A glycine sits in a loop of the target, a DUF2188 domain-containing protein from Devosia, with side chains from the first helix of an 82-residue minibinder gathered around it. That helix continues across the neighboring strands, while the binder's second helix adds polar contacts alongside. All the structures and binding outcomes here are computed predictions, and none comes from an assay.

Target: MSQSHFIVCQRNDAWQHTNRGSVSAPFKTREEAVQSAIEDARNSGDADAEVIVQEPDTQTHTVWRSGGETEDTDQPRED

Starting binder: MSERELARRVTMILESIMIAYHFIDKAGRPELREVLREFIRLYKQVLYAERNYPFAERLRAYRRMRRELRRLQRKLVAVANQ

Structure prediction before any mutation:
Amino acid sequence: MSQSHFIVCQRNDAWQHTNRGSVSAPFKTREEAVQSAIEDARNSGDADAEVIVQEPDTQTHTVWRSGGETEDTDQPRED
Amino acid sequence: MSERELARRVTMILESIMIAYHFIDKAGRPELREVLREFIRLYKQVLYAERNYPFAERLRAYRRMRRELRRLQRKLVAVANQ
């Protein structure tokens, strides 16, 4: 059983994130759900936390990992 | 089992399937593609049951789908270790 994965996905035309069976409130956009999942992952205290996004076509990719470079998205010059 | 508890357990099945998908996708090994197809089929069955079944049927489906998830996880490990 993974204890360190936060899954962002779209269900019923709304975006959400889940972890250990708990489901977030709905979000209008993928970006909002991802940011919320990252915040929860940071606050979870799990050293191996990972945020994975499932696209509507079932493809997945990691968008954030705890303890990594901490700067995958630290290029703030990109608007 | 309550409806809220069932929903939580079904969500954990979906999480497990997505984690397996992610592992297979990162591994990039052709021999895992058949296992991936089986995980995708299960994922669709879970969503179908959630959308279309009344509670009593969802509970029965959950037990079957949980068993299938365990089988696929064992199969994934077995094939990955070839």
């Amino acid at each position: 059983m993974s204890q360190s994965h936060f899954i962002v996905c779209q269900r019923n035309d709304a975006w959400q994130h889940t972890n250990r069976g708990s489901v977030s409130a709905p979000f209008k956009t993928r970006e909002e759900a991802v940011q919320s999942a990252i915040e929860d992952a940071r606050n979870s205290g799990d050293a191996d936390a990972e945020v994975i996004v499932q696209e509507p076509d079932t493809q997945t990719h990691t968008v954030w990992r705890s303890g990594g470079e901490t700067e995958d998205t630290d290029q703030p010059r990109e608007d | 089992m309550s409806e809220r508890e069932l929903a939580r357990r079904v969500t954990m099945i979906l999480e497990s399937i997505m984690i397996a998908y992610h592992f297979i996708d990162k591994a990039g090994r052709p021999e895992l593609r058949e296992v991936l197809r089986e995980f995708i089929r299960l994922y669709k069955q879970v969503l179908y049951a959630e959308r279309n079944y009344p509670f009593a049927e969802r509970l029965r489906a959950y037990r079957r789908m949980r068993r299938e998830l365990r089988r696929l996880q064992r199969k994934l490990v077995a094939v990955a270790n070839q």

Each variant is made from the incumbent, meaning the best design so far, and compared with it. Every change is in the binder.

The first variant combines Y43A and E50N on helix 2, where Y43 hydrogen-bonds to target Q54 and binder E50 forms a salt bridge with target R11. If both go in, predicted binding weakens sharply. No reliable pose emerges. Alanine cannot make the hydrogen bond and asparagine lacks the charge, but either loss could be responsible.

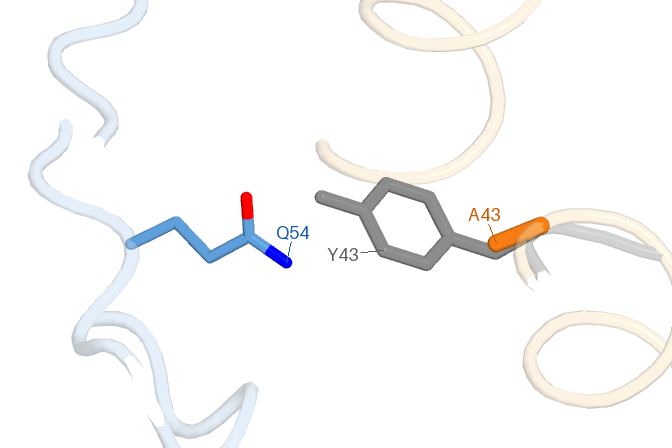
Y43A is overlaid on the incumbent's pose beside target Q54, with the old side chain gray, the new one orange and the target residue blue. Throughout, dashed lines are the polar contacts of just the one model drawn; the text follows the consensus of the predictions, so the two can differ.

R8V and I19Y both fall on helix 1. Binder R8 hydrogen-bonds to the backbone of target R20 and rests against G21, the loop glycine, while binder I19 touches target H5. When the pair is modeled, the complex is strongly destabilized, and the binder's placement is uncertain. A lost backbone bond or crowding by the tyrosine could explain it.

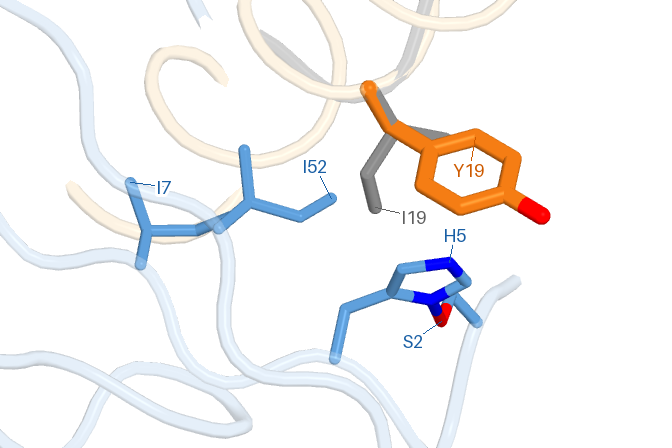
I19Y is overlaid on the incumbent's pose near target H5, I7 and I52.

M18H with E50W replaces a methionine lying against target I7 and Q54, along with the glutamate that pairs with target R11. This variant is predicted to underperform the incumbent badly and has no dependable pose. It puts a polar ring at a greasy contact and removes a salt bridge, and the two effects cannot be separated.

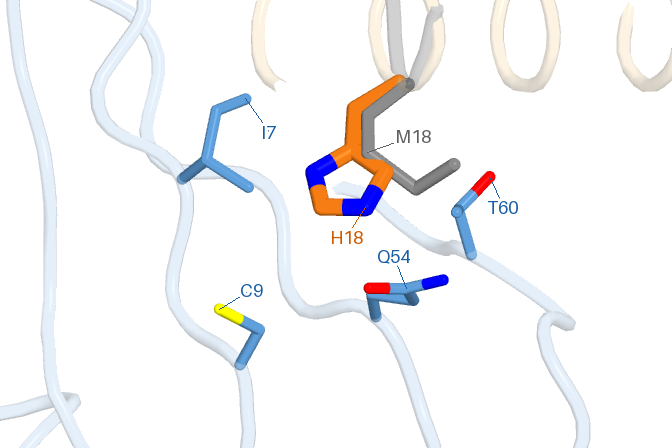
M18H is overlaid on the incumbent's pose among target I7, C9, Q54 and T60.

M12Y alters a side chain that lies over target R20 and G21. Computationally, the variant binds less favorably than the incumbent. Its contacts cannot be read with confidence, but a rigid ring may follow the loop's surface less well than flexible methionine.

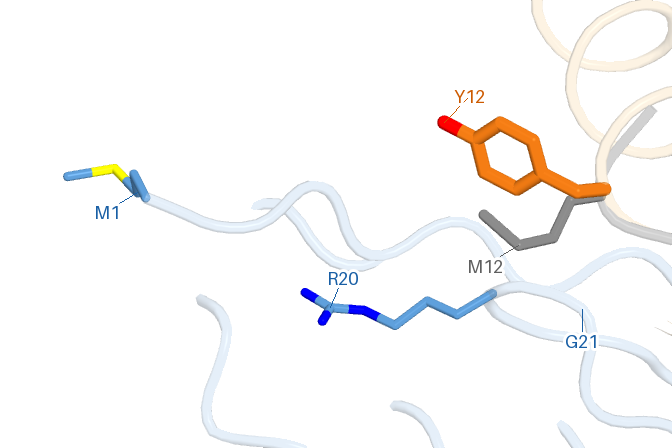
M12Y appears with target M1, R20 and G21.

T11Q lengthens a small residue nestled against target T18, G21 and V23. If it is introduced, binding is expected to weaken. There is no trustworthy pose to inspect, though glutamine may simply need more room than this spot offers.

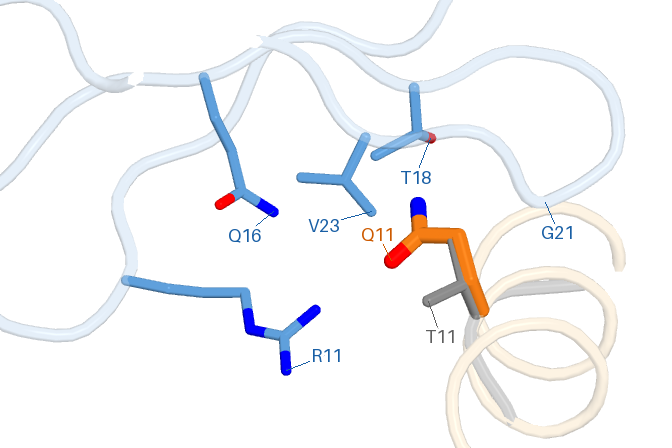
T11Q is overlaid on the incumbent's pose near target T18, G21 and V23.

H22E replaces a histidine that hydrogen-bonds to target E50, T60 and T62 and lies against target I52, H61 and T62. When it is modeled, the complex is severely destabilized, leaving no clear binding mode. A likely reason is that glutamate gives up the ring's packing while bringing a negative charge close to target E50.

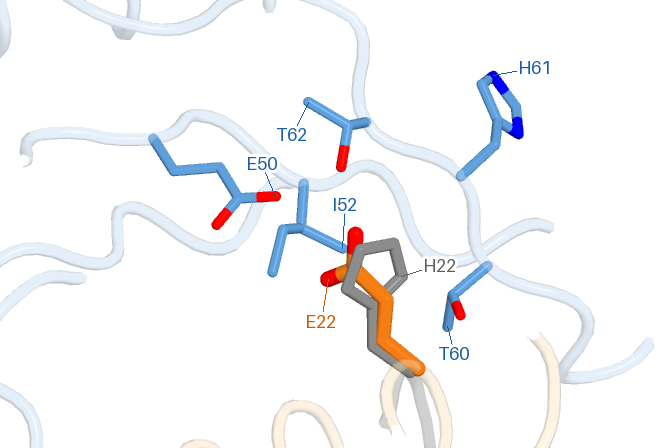
H22E is overlaid on the incumbent's pose among target E50, I52, T60 and T62.

E15D shortens a glutamate that touches target I7, hydrogen-bonds to target T18 and also bonds to the loop backbone at N19, R20 and G21. The variant falls far behind the incumbent in predicted binding and cannot be placed reliably. Aspartate keeps the charge, so reach probably matters: one methylene fewer may leave the carboxylate short of the backbone NH groups.

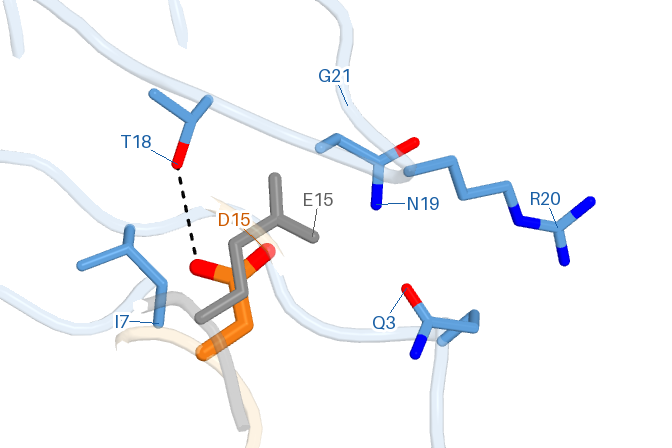
E15D appears with target I7, T18, N19, R20 and G21.

I19V trims the residue touching target H5. Computationally, it binds comparably to the incumbent, which stays in place. Valine still meets H5, although binder H22 loses its hydrogen bond to target T60. A slightly smaller branched side chain seems sufficient here.

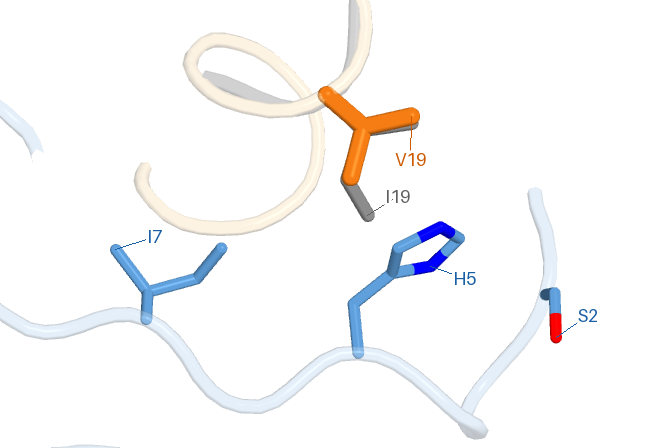
I19V appears with target S2, H5 and I7.

M18Y puts an aromatic ring where methionine meets target I7 and Q54. If it goes in, predicted binding stays about the same, so it is not kept. Tyrosine holds both contacts, and binder H22 gains packing against target T60, but binder Y43 loses its hydrogen bond to Q54. The position apparently accepts bulk that brings nonpolar surface, and the gain and loss may offset each other.

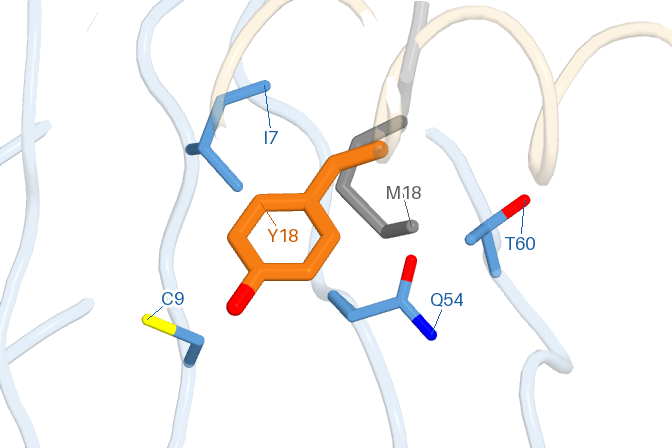
M18Y appears with target I7, C9, Q54 and T60.

M18N swaps the same methionine, beside target I7 and Q54, for a short amide. The modeled complex is greatly destabilized, and no convincing pose remains. Given that tyrosine is tolerated, the likely problem is that asparagine offers I7 too little nonpolar surface.

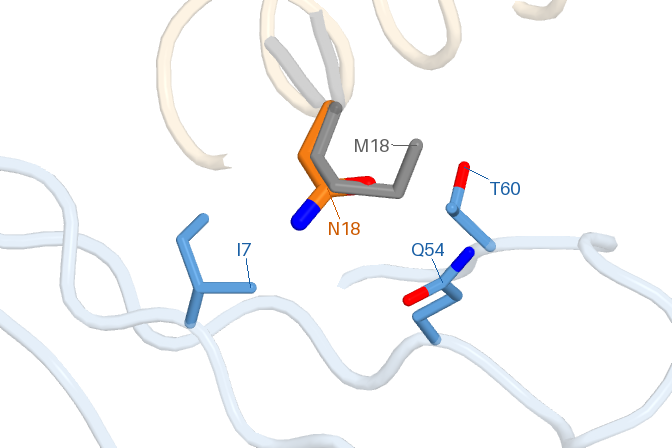
M18N is overlaid on the incumbent's pose near target I7, Q54 and T60.

E15R and H22F together change the glutamate bonded to the target's loop and the histidine bonded to target E50, T60 and T62. This variant is predicted to trail the incumbent by a wide margin, with its position unresolved. Arginine is poorly suited to accepting bonds from backbone NH groups, and phenylalanine has no ring nitrogens to bond with. Either change might be enough.

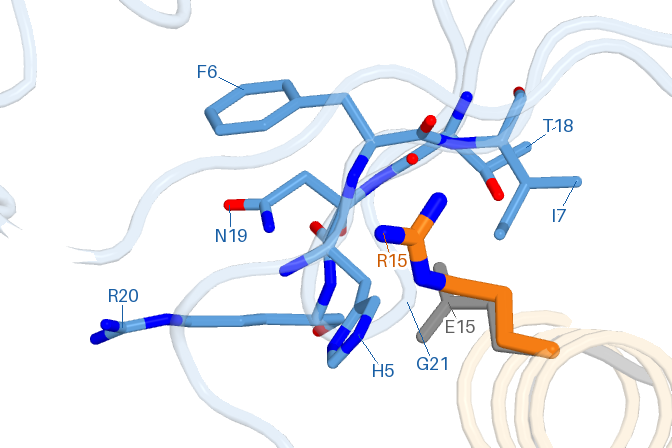
E15R is overlaid on the incumbent's pose beside target T18, N19, R20 and G21.

D25Q and I40L involve a helix 1 aspartate that only grazes target T60 and a helix 2 isoleucine with no lasting target contact. Computationally, this variant binds more favorably and becomes the incumbent, so both changes carry forward. Q25 lies against target Q59 and hydrogen-bonds to both the backbone and side chain of T60, which binder H22 now packs against too. L40 makes no consistent contact in this model. Glutamine's longer reach is the plausible explanation, but neither change is tested alone.

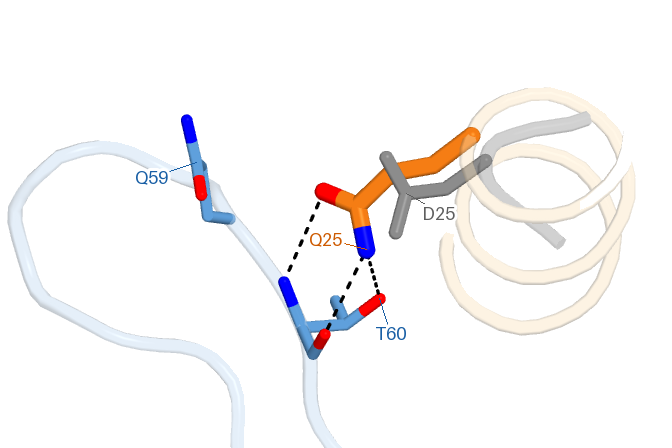
D25Q appears with target Q59 and T60.

T11L puts a larger, nonpolar residue in place of the threonine against target T18, G21 and V23. If it is introduced, predicted binding drops steeply, and the pose becomes unreliable. Polar glutamine and greasy leucine both do worse than threonine, which suggests a limit on size or shape.

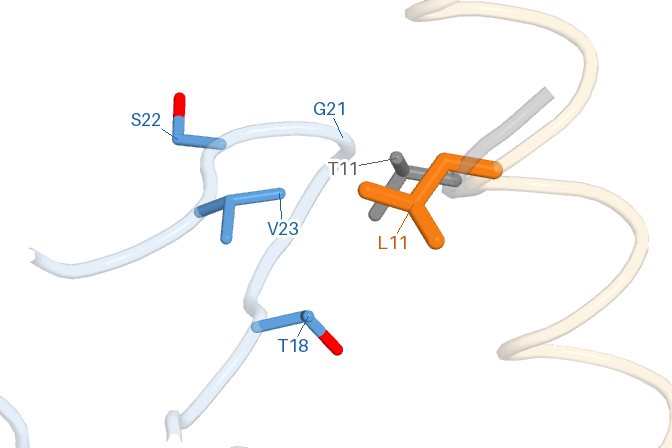
T11L appears with target T18, G21, S22 and V23.

E15Q neutralizes the glutamate bonded to target T18 and the backbone from N19 to G21, while keeping its length. When it is modeled, the complex is heavily destabilized and has no well-defined arrangement. The amide trades an accepting oxygen for a donating NH2. Taken with E15D, this suggests that the loop needs a full carboxylate delivered at glutamate's length.

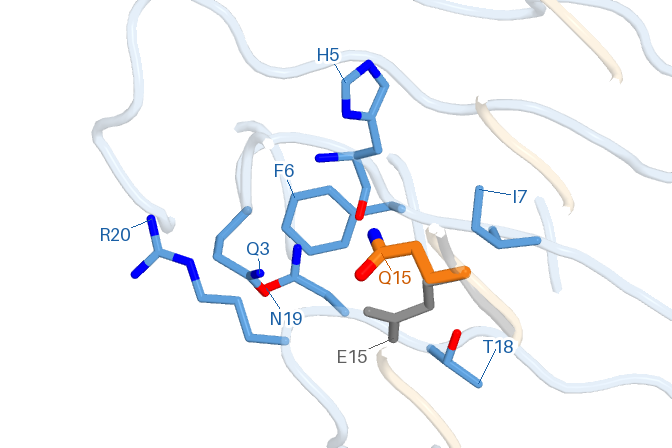
E15Q is overlaid on the incumbent's pose near target I7, T18, N19 and R20.

Y43Q replaces the helix 2 tyrosine that hydrogen-bonds to target Q54. The variant outperforms the incumbent in predicted binding and takes its place. Q43 keeps the bond to Q54, while binder Y21 stops packing against target Q59. The ring appears dispensable, but the contacts do not explain the improvement.

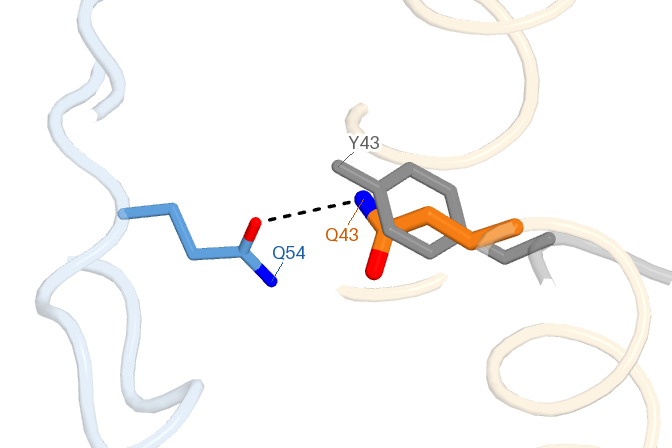
Y43Q appears with target Q54.

H22T shrinks the histidine, which in this incumbent rests on target I52, T60 and H61 and hydrogen-bonds to T60 and T62. Computationally, the variant binds far less favorably. Threonine still touches I52 and bonds to T60 through its own side chain and backbone, but the H61 and T62 contacts are gone. Histidine probably suits this spot because its polar ring spans more of the strand.

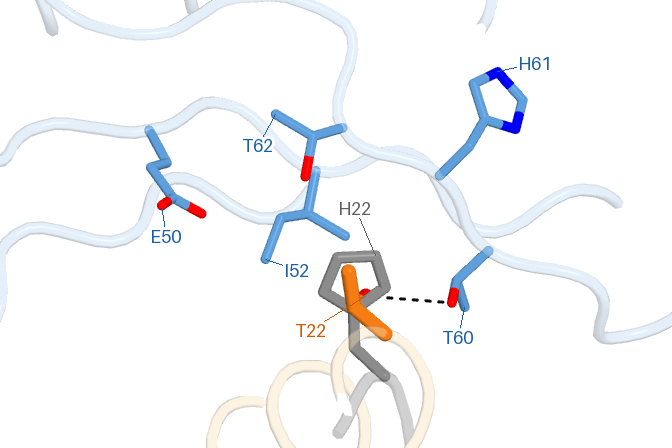
H22T appears with target E50, I52, T60, H61 and T62.

K75R changes a helix 3 lysine that has no persistent contact with the target. If it goes in, binding is expected to stay about the same, and the incumbent stands. Arginine also stays clear of the target, so little effect is unsurprising for a swap that keeps the charge.

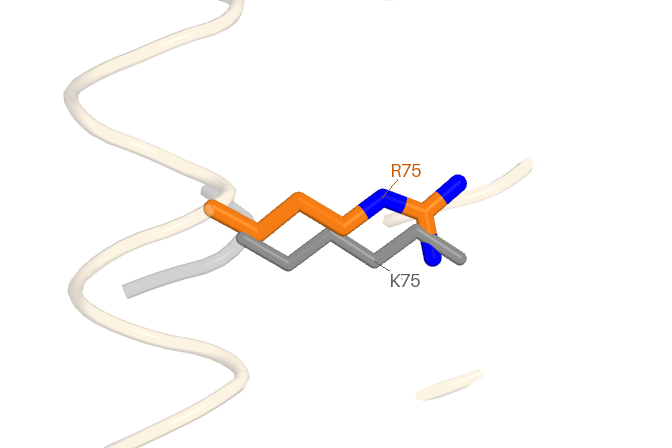
K75R appears with no target residue near enough to draw.

M18I puts a branched hydrocarbon where methionine meets target I7 and Q54. When it is modeled, the complex is strongly stabilized, and the change is kept. Isoleucine holds both contacts and adds target C9. Elsewhere, target R11 gains a hydrogen bond from binder T11 and packing from binder L14, and binder Y21 trades a bond to the backbone of target T58 for one to Q59. The compact side chain probably fits this patch better than methionine or tyrosine, letting neighboring residues settle against the target.

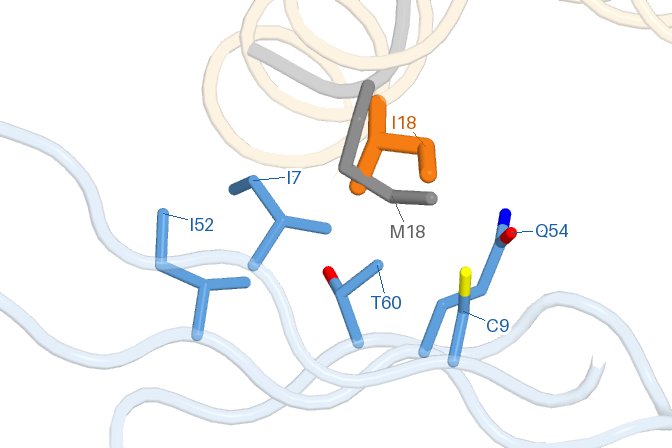
M18I appears with target I7, C9, I52, Q54 and T60.

The best design overall therefore carries M18I, D25Q, I40L and Y43Q. It is predicted to bind far better than the starting binder, and its interface is modeled with confidence.

Final binder: MSERELARRVTMILESIIIAYHFIQKAGRPELREVLREFLRLQKQVLYAERNYPFAERLRAYRRMRRELRRLQRKLVAVANQ

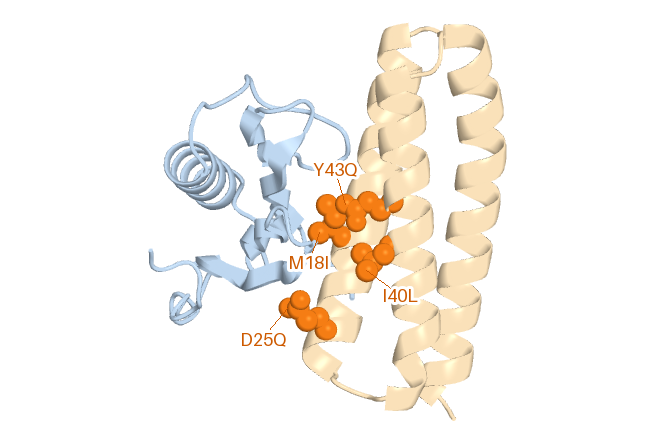
The whole final complex has the target in pale blue, the binder in pale orange and the side chains that differ from the start as orange spheres.

For this target, the predictions favor a helix that grips the loop backbone at one end, covers a nonpolar patch in the middle and hydrogen-bonds to a strand at the other. Binder position 15 wants glutamate for target T18 through G21, with a small residue such as threonine at 11 and methionine rather than tyrosine at 12. Position 18 does best with isoleucine against target I7 and C9, and 19 accepts isoleucine or valine against target H5. Position 22 favors histidine across target T60 to T62, and 43 prefers glutamine to tyrosine for target Q54.

The best model also has binder R8 on the loop backbone, Y21 and Q25 along target T58 to T60, and L40 now touching T58. Binder E50 and R51 form salt bridges with target R11 and D13, respectively. None of these is tested on its own, so their individual worth is uncertain. The predictions argue most clearly against shortening or neutralizing binder E15, enlarging T11, putting a small polar residue at 18, or trading H22 for an acidic or small side chain.